The target is a tetratricopeptide repeat protein from Streptomyces, or possibly one domain of it.

Target sequence: MADRTAAFGADDPGTLRARRSLGSALRGVGDLDGAVAEARAVLEDSVRVLGPDHADTRRGRVDVARYLAENGEPAEGVRLLRALYAGSLAFGPERQGETRSVRHQLVLALEHKGEFREAFDLLDLEIAAEVGTVYGVDEFLGDHIMERLREWRTRLVAAGAASRRPGSAR

Starting binder: MPGEETKKLVEDFKKKVKEKGYEDVKDLPKEKFERLADSLARLYYYVFNEEIDVKKMDRDKIVENLEKVLKKL

Structure prediction before any mutation:
């Protein structure tokens, strides 16, 4: 972080990416307030330096929303991720990775919020999208991707059931 | 049992690479290697709940992370 800033300046795209990595590290050690604060600061600078539509700026918006959802604000995280996901649906084939990433983070945020049915429905869409991507040597990894997604879907069903009293509606 | 299954998955993957006509995963054509790296990033995320930026990694690092994922499965 410090070495890159000294060598390339605060406005360099590489410096902004390094600062996003700092946010991730703060999240990793459980400093979610720090992660949110860093992600917001980086996003503000990214909008100014790279523009509002740059891929790294969008990734910064995902980071803010993701960290908010983990930091006790899942409703706000979900709201932000829904907007990002809706915008991503207009992306062409070359940007489908961005759409998948946002959908995945939205599933996680919905899980944090306890909205297990909506999370399940979105994960179903991710599973359907992955079915068409297995080729050649990556077929082996594709099978394992599908296994993990189906296991996650099973866990969402179990979580939804556990969140209700036996034999009664919420 | 996990240690034995982990070793088998790494060997099974290397076997599939050879079945496709390549001596090593590092010998894959650019397009195939990039698809592998993309699949690795997604599987890595599902296994470790951590993002890796495969676009910033050389082939050696990609293979290292691939083996790490396969050993965890």
């Amino acid at each position: 972080m410090a070495d890159r800033t000294a060598a390339f300046g605060a406005d360099d795209p590489g410096t902004l990416r390094a600062r996003r990595s700092l946010g991730s590290a703060l999240r990793g050690v459980g400093d979610l307030d720090g992660a949110v604060a860093e992600a917001r600061a980086v996003l503000e600078d990214s909008v100014r330096v790279l523009g509002p539509d740059h891929a790294d700026t969008r990734r910064g918006r995902v980071d803010v929303a993701r960290y908010l959802a983990e930091n006790g604000e899942p409703a706000e995280g979900v709201r932000l991720l829904r907007a990002l996901y809706a915008g991503s649906l207009a992306f062409g084939p070359e940007r489908q990775g961005e759409t998948r990433s946002v959908r995945h983070q939205l599933v996680l945020a919905l899980e944090h919020k306890g909205e297990f049915r909506e999370a399940f429905d979105l994960l179903d869409l991710e599973i359907a999208a992955e079915v068409g991507t297995v080729y050649g040597v990556d077929e082996f990894l594709g099978d394992h991707i599908m296994e993990r997604l189906r296991e996650w879907r099973t866990r969402l069903v179990a979580a939804g059931a556990a969140s209700r009293r036996p034999g009664s509606a919420r | 049992m996990p240690g034995e299954e982990t070793k088998k998955l790494v060997e099974d993957f290397k076997k599939k690479v050879k079945e496709k006509g390549y001596e090593d995963v590092k010998d894959l054509p650019k397009e195939k290697f990039e698809r592998l790296a993309d699949s690795l990033a997604r599987l890595y995320y599902y296994v470790f709940n951590e993002e890796i930026d495969v676009k910033k990694m050389d082939r050696d690092k990609i293979v290292e992370n691939l083996e790490k994922v396969l050993k965890k499965l």

All structures and outcomes here were computed, and none was confirmed by experiment.

## Candidate 1: Arg35→Tyr + Leu36→Glu + Arg42→Gln

In the binder's second helix, Arg35 grazed the target's Tyr135 and Asp138, while Leu36 rested on target Leu141. Arg42 formed a salt bridge with target Glu130, close to the like charge of target Arg100.

With these substitutions, the binder's predicted hold loosened sharply, and no reliable complex emerged. Putting a charge against a leucine and removing a salt bridge could both have hurt, but their effects could not be separated.

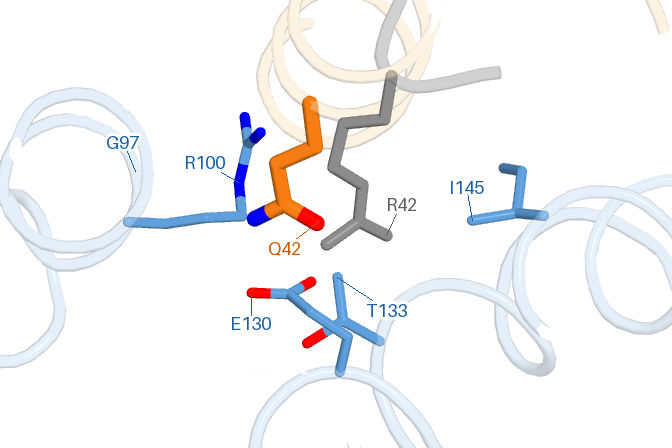
Arg42→Gln near target Arg100, Glu130 and Ile145, with the old side chain gray, the new one orange and target residues blue. Only one of the repeated predictions is pictured each time, with dashes for its possible hydrogen bonds; some don't hold up in repeat predictions, and the text doesn't count them.

## Candidate 2: Leu66→Glu

Leu66, in the binder's third helix, also leaned on target Leu141.

This candidate was predicted to bind much less strongly than the starting design, and its placement was uncertain. Glutamate probably paid a heavy price for giving up water beside a greasy side chain that could not offset its charge.

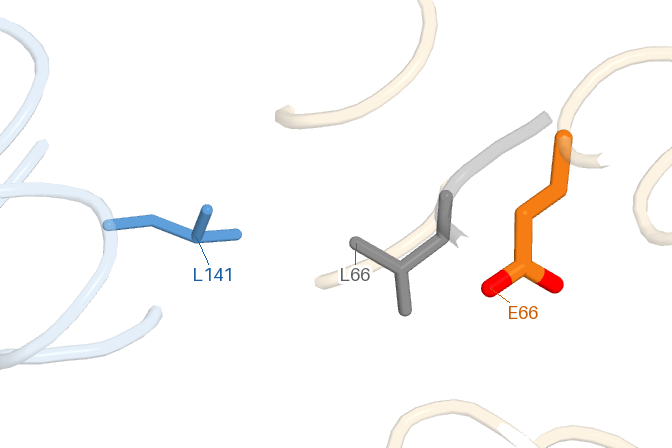
Leu66→Glu beside target Leu141.

## Candidate 3: Glu4→Ser

Glu4, in the binder's first helix, had no lasting contact with the target.

The modelled binder outperformed the starting design and became the current lead. Ser4 did not engage the target either, but binder Arg35 now lay against target Tyr135 and Asp138, forming a salt bridge with the latter. Any benefit seemed indirect, and the contacts did not reveal its cause.

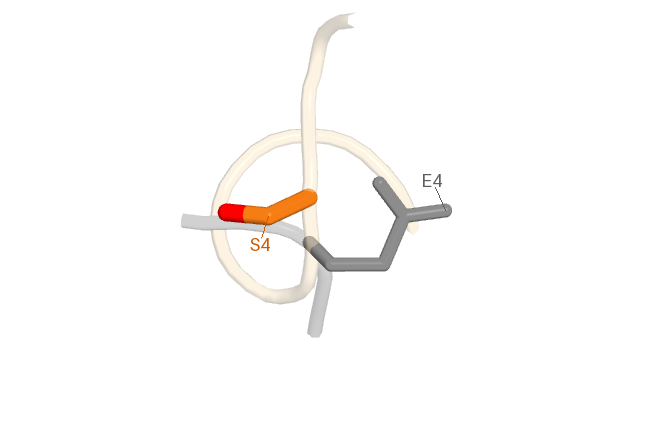
Glu4→Ser, with no target residue close enough to draw.

## Candidate 4: Arg35→Lys

Besides its contacts with target Tyr135 and Asp138, binder Arg35 hydrogen-bonded to the backbone of target Val134.

The prediction was a probable wash, so the current lead stayed. Lysine kept the hydrogen bond and salt bridge but lost the close packing, suggesting that either positive side chain could serve here.

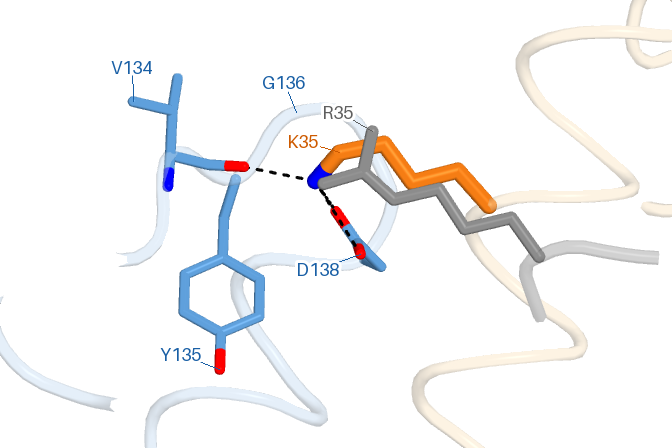
Arg35→Lys beside target Val134, Tyr135 and Asp138.

## Candidate 5: Tyr22→Val

Tyr22 reached from a binder loop to touch target Val137.

With valine there, the computed grip weakened greatly, leaving no trustworthy binding geometry. Valine is hydrophobic but much shorter, so it may have failed to reach the target or to support the binder's own loop.

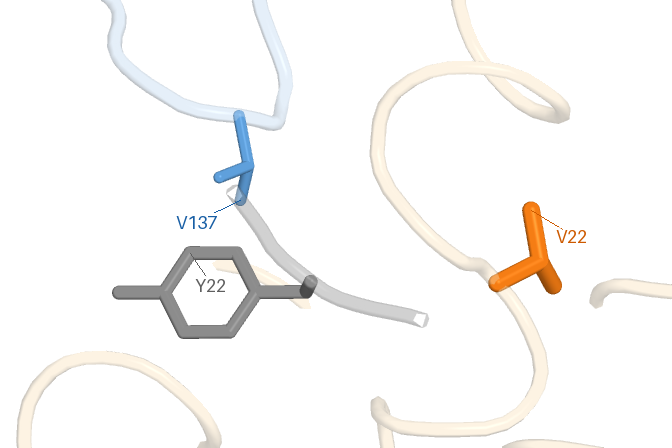
Tyr22→Val near target Val137.

## Candidate 6: Asn49→Tyr

Asn49, in the loop after the binder's second helix, hydrogen-bonded to target Gln105 and, through its backbone, to target Arg66.

The edited binder was expected to bind far more weakly and could not be placed with confidence. A bulky ring probably fitted poorly where a compact amide had met polar partners.

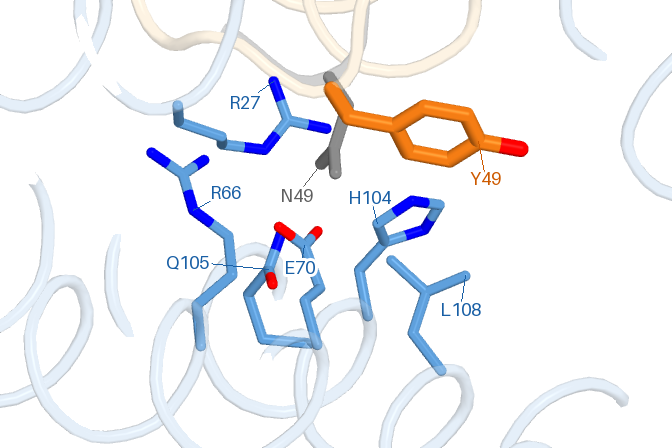
Asn49→Tyr among target Arg27, Arg66, Glu70 and Gln105.

## Candidate 7: Leu36→Ala

In the current lead, binder Leu36 sat against target Asp138 and Leu141.

This candidate fell far short of the lead in the prediction, with no dependable docking. Alanine added no charge, so the likely problem was lost hydrophobic bulk over target Leu141.

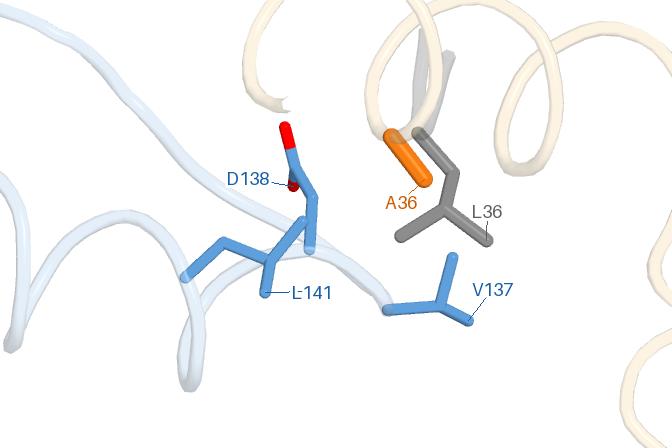
Leu36→Ala beside target Val137, Asp138 and Leu141.

## Candidate 8: Tyr45→Ser

Tyr45, in the binder's second helix, pressed against target Ser101, His104 and Gln105, hydrogen-bonding to the serine and glutamine.

The computed verdict was a probable improvement, and this became the current lead. Ser45 only brushed target His104. Despite its contacts, the ring may have crowded this polar patch, and a small residue may have let its neighbours settle better.

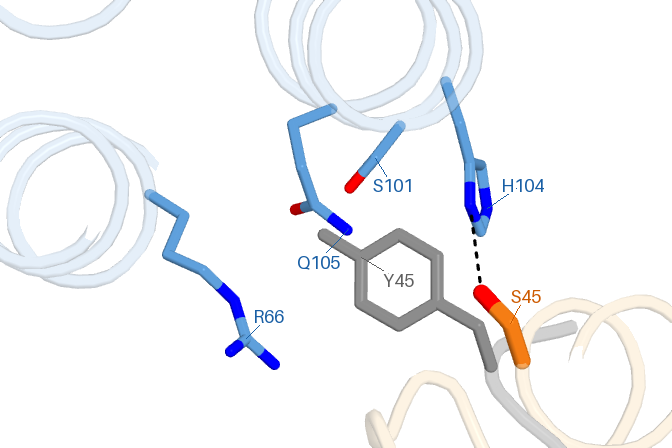
Tyr45→Ser facing target Ser101, His104 and Gln105.

## Candidate 9: Ser39→Glu

Ser39, midway along the binder's second helix, nestled against target Asp138 and Leu141 and hydrogen-bonded to the aspartate.

With glutamate, the predicted hold slackened severely, and no credible complex formed. The longer, negative side chain probably crowded the site while repelling target Asp138.

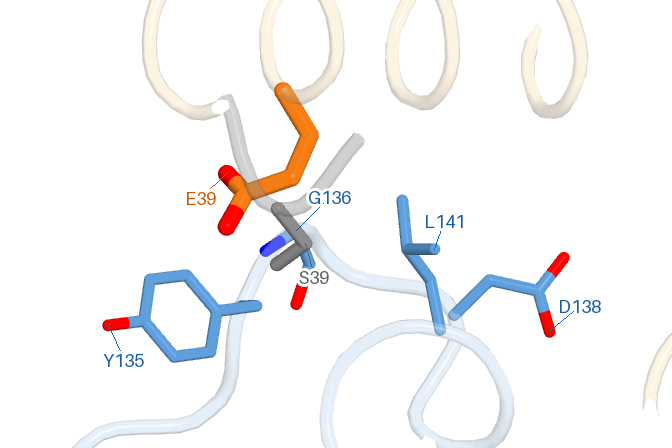
Ser39→Glu beside target Asp138 and Leu141.

## Candidate 10: Lys8→Glu + Lys26→Gln + Arg35→Lys

Neither Lys8, in the binder's first helix, nor Lys26, in a loop, touched the target consistently. Binder Arg35 still held the backbone of target Val134 and the charge of target Asp138.

The candidate was predicted to bind much more strongly, and all three substitutions passed into the current lead. Glu8 and Gln26 stayed clear of the target, while Lys35 only skimmed target Val137 and Asp138.

Elsewhere, binder Phe13 gained contact with target Leu141, Val17 met target Phe140, and Lys16 hydrogen-bonded to that phenylalanine's backbone. Binder Lys20 and Leu28 left target Val137, and Leu36 left target Asp138. Better seating of the first helix may explain the gain, but no single substitution could be credited. Arg35→Lys alone had made little difference in an earlier lead.

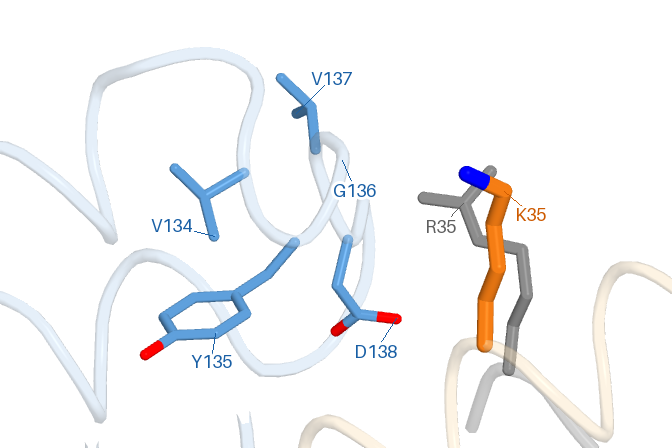
Arg35→Lys near target Val134, Val137 and Asp138.

## Candidate 11: Ser45→Tyr

Binder Ser45 now hydrogen-bonded to target Arg100, and this substitution restored the original tyrosine.

The modelled binder badly underperformed the current lead and shifted on the target. Tyr45 lay against target Ser101, making a backbone hydrogen bond with it. New contacts appeared, including a salt bridge from binder Lys16 to target Glu147. However, Lys16 lost its bond to target Phe140, and binder Ser39 and Arg42 lost their packing against target Asp138 and Glu130, respectively. As in candidate 8, the ring seemed too large for the best fit.

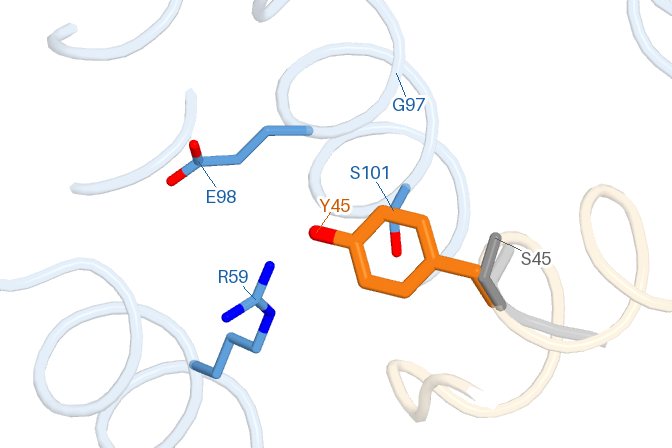
Ser45→Tyr near target Arg59, Glu98 and Ser101.

## Candidate 12: Ser39→Ile + Glu51→Pro + Leu66→Phe

Binder Ser39 and Leu66 both touched target Leu141, with Ser39 also meeting target Asp138. Glu51, in a binder loop, formed a salt bridge with target Arg100 and a hydrogen bond with target Ser101.

The prediction pointed to a large impairment, with the binding mode unresolved. Bigger side chains may have overfilled the space around target Leu141, and proline could not replace glutamate's polar bonds. Any of the three might have been responsible.

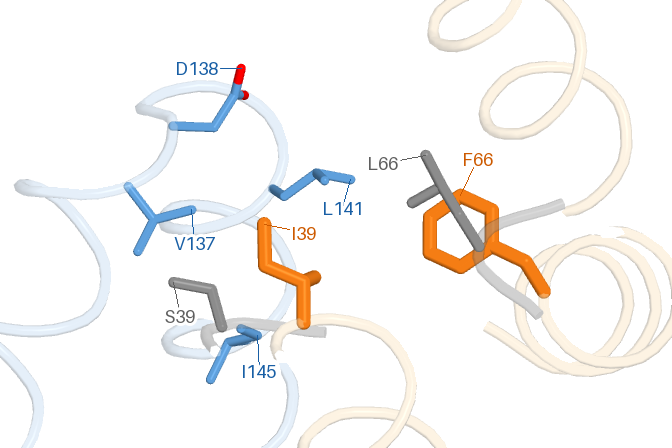
Ser39→Ile and Leu66→Phe around target Asp138, Leu141 and Ile145.

## Candidate 13: Leu36→Asp + Asn49→Ser + Leu73→Val

Binder Leu36 covered target Leu141, and the terminal Leu73 touched target His144. Binder Asn49 now lay against target Arg27 and hydrogen-bonded to target Arg66, Glu70 and Gln105.

Together, the substitutions greatly loosened the computed hold, and no convincing arrangement remained. Aspartate likely suited the hydrophobic patch poorly, while serine and valine may have been too short to keep the old contacts. Their individual costs were unknown.

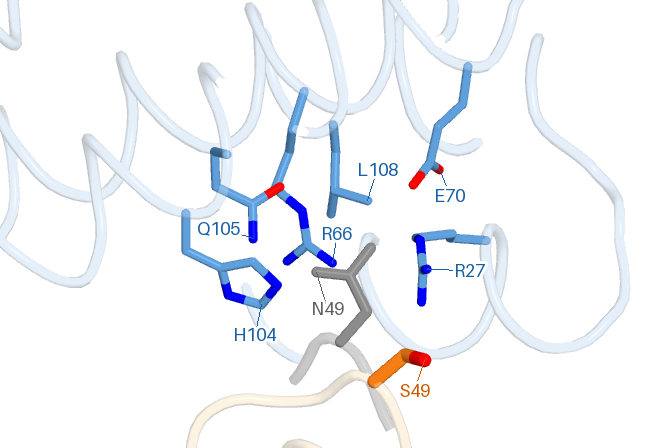
Asn49→Ser among target Arg27, Arg66, Glu70 and Gln105.

## Candidate 14: Leu36→Tyr + Ser45→Asp + Asn49→Tyr

These substitutions replaced the binder's Leu36 contact with target Leu141, its Ser45 bond to target Arg100, and its Asn49 network around target Arg66, Glu70 and Gln105.

Predicted binding was far weaker, and the binder found no reliable position. Asn49→Tyr had already been damaging alone and might have sufficed here, so little could be concluded about the other two substitutions.

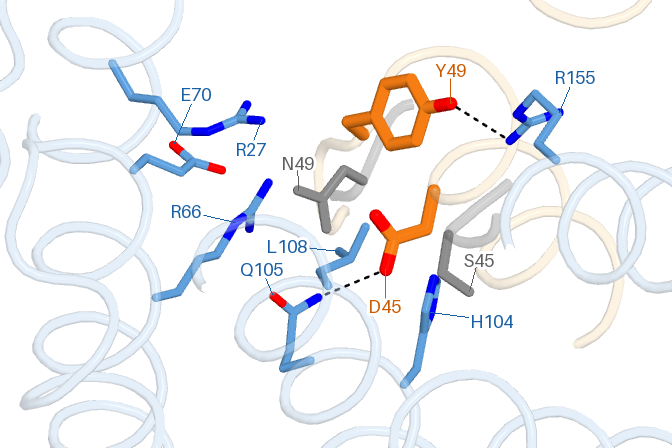
Asn49→Tyr and Ser45→Asp near target Arg66, Glu70, His104 and Gln105.

## Candidate 15: Ser45→Tyr + Val47→Pro + Arg59→Ile

In the binder's second helix, Ser45 bonded to target Arg100 and Val47 rested on target Arg148. Arg59, in its third helix, had no persistent target partner.

The candidate trailed the current lead by a wide computed margin, with its orientation in doubt. Tyrosine at position 45 had already hurt alone. Proline, which lacks the backbone hydrogen needed for helical bonding, may also have distorted the helix.

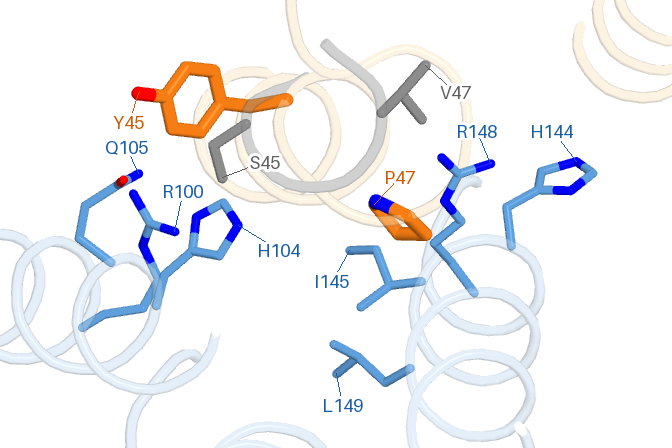
Val47→Pro and Ser45→Tyr near target Arg100, His104 and Arg148.

## The resulting design

Candidate 10 was the best overall, carrying Glu4→Ser + Lys8→Glu + Lys26→Gln + Arg35→Lys + Tyr45→Ser. It was predicted to bind far better than the starting design, with a confidently modelled interface.

Final binder: MPGSETKELVEDFKKKVKEKGYEDVQDLPKEKFEKLADSLARLYSYVFNEEIDVKKMDRDKIVENLEKVLKKL

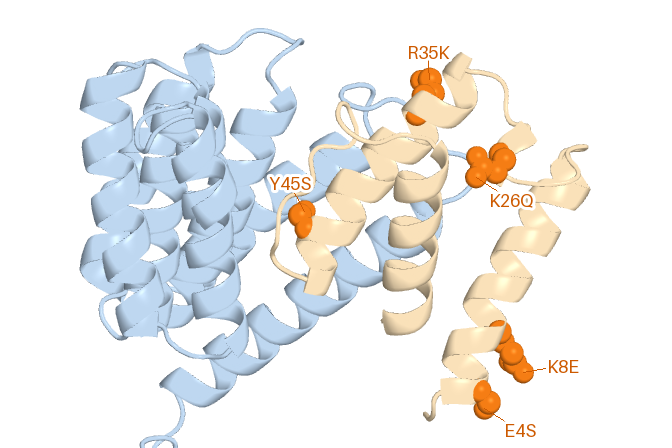
The final complex, with the target pale blue, the binder pale orange and side chains that differ from the start as orange spheres.

## What this target wants

The predictions favored hydrophobic cover for target Phe140 and Leu141, supplied by binder Phe13, Val17, Leu28, Leu36 and Leu66, with a small Ser39 alongside. Single substitutions argued against shrinking binder Leu36 or Tyr22, or placing glutamate at 39 or 66. Binder Leu43 and Tyr46 extended the packing over target Ile145, with Tyr46 also bonding to target Glu126, though neither was varied.

On the polar side, the predictions favored compact residues: serine at binder position 45 and asparagine at 49, with tyrosine best avoided at both. The best model also paired binder Arg42 with target Glu130, Glu51 with target Arg100, and Lys20 and Lys32 with target Glu139, although none of these salt bridges was tested in isolation. Binder position 35 accepted arginine or lysine. Positions away from the interface also deserved attention, since Glu4→Ser improved predicted binding without any steady contact of its own.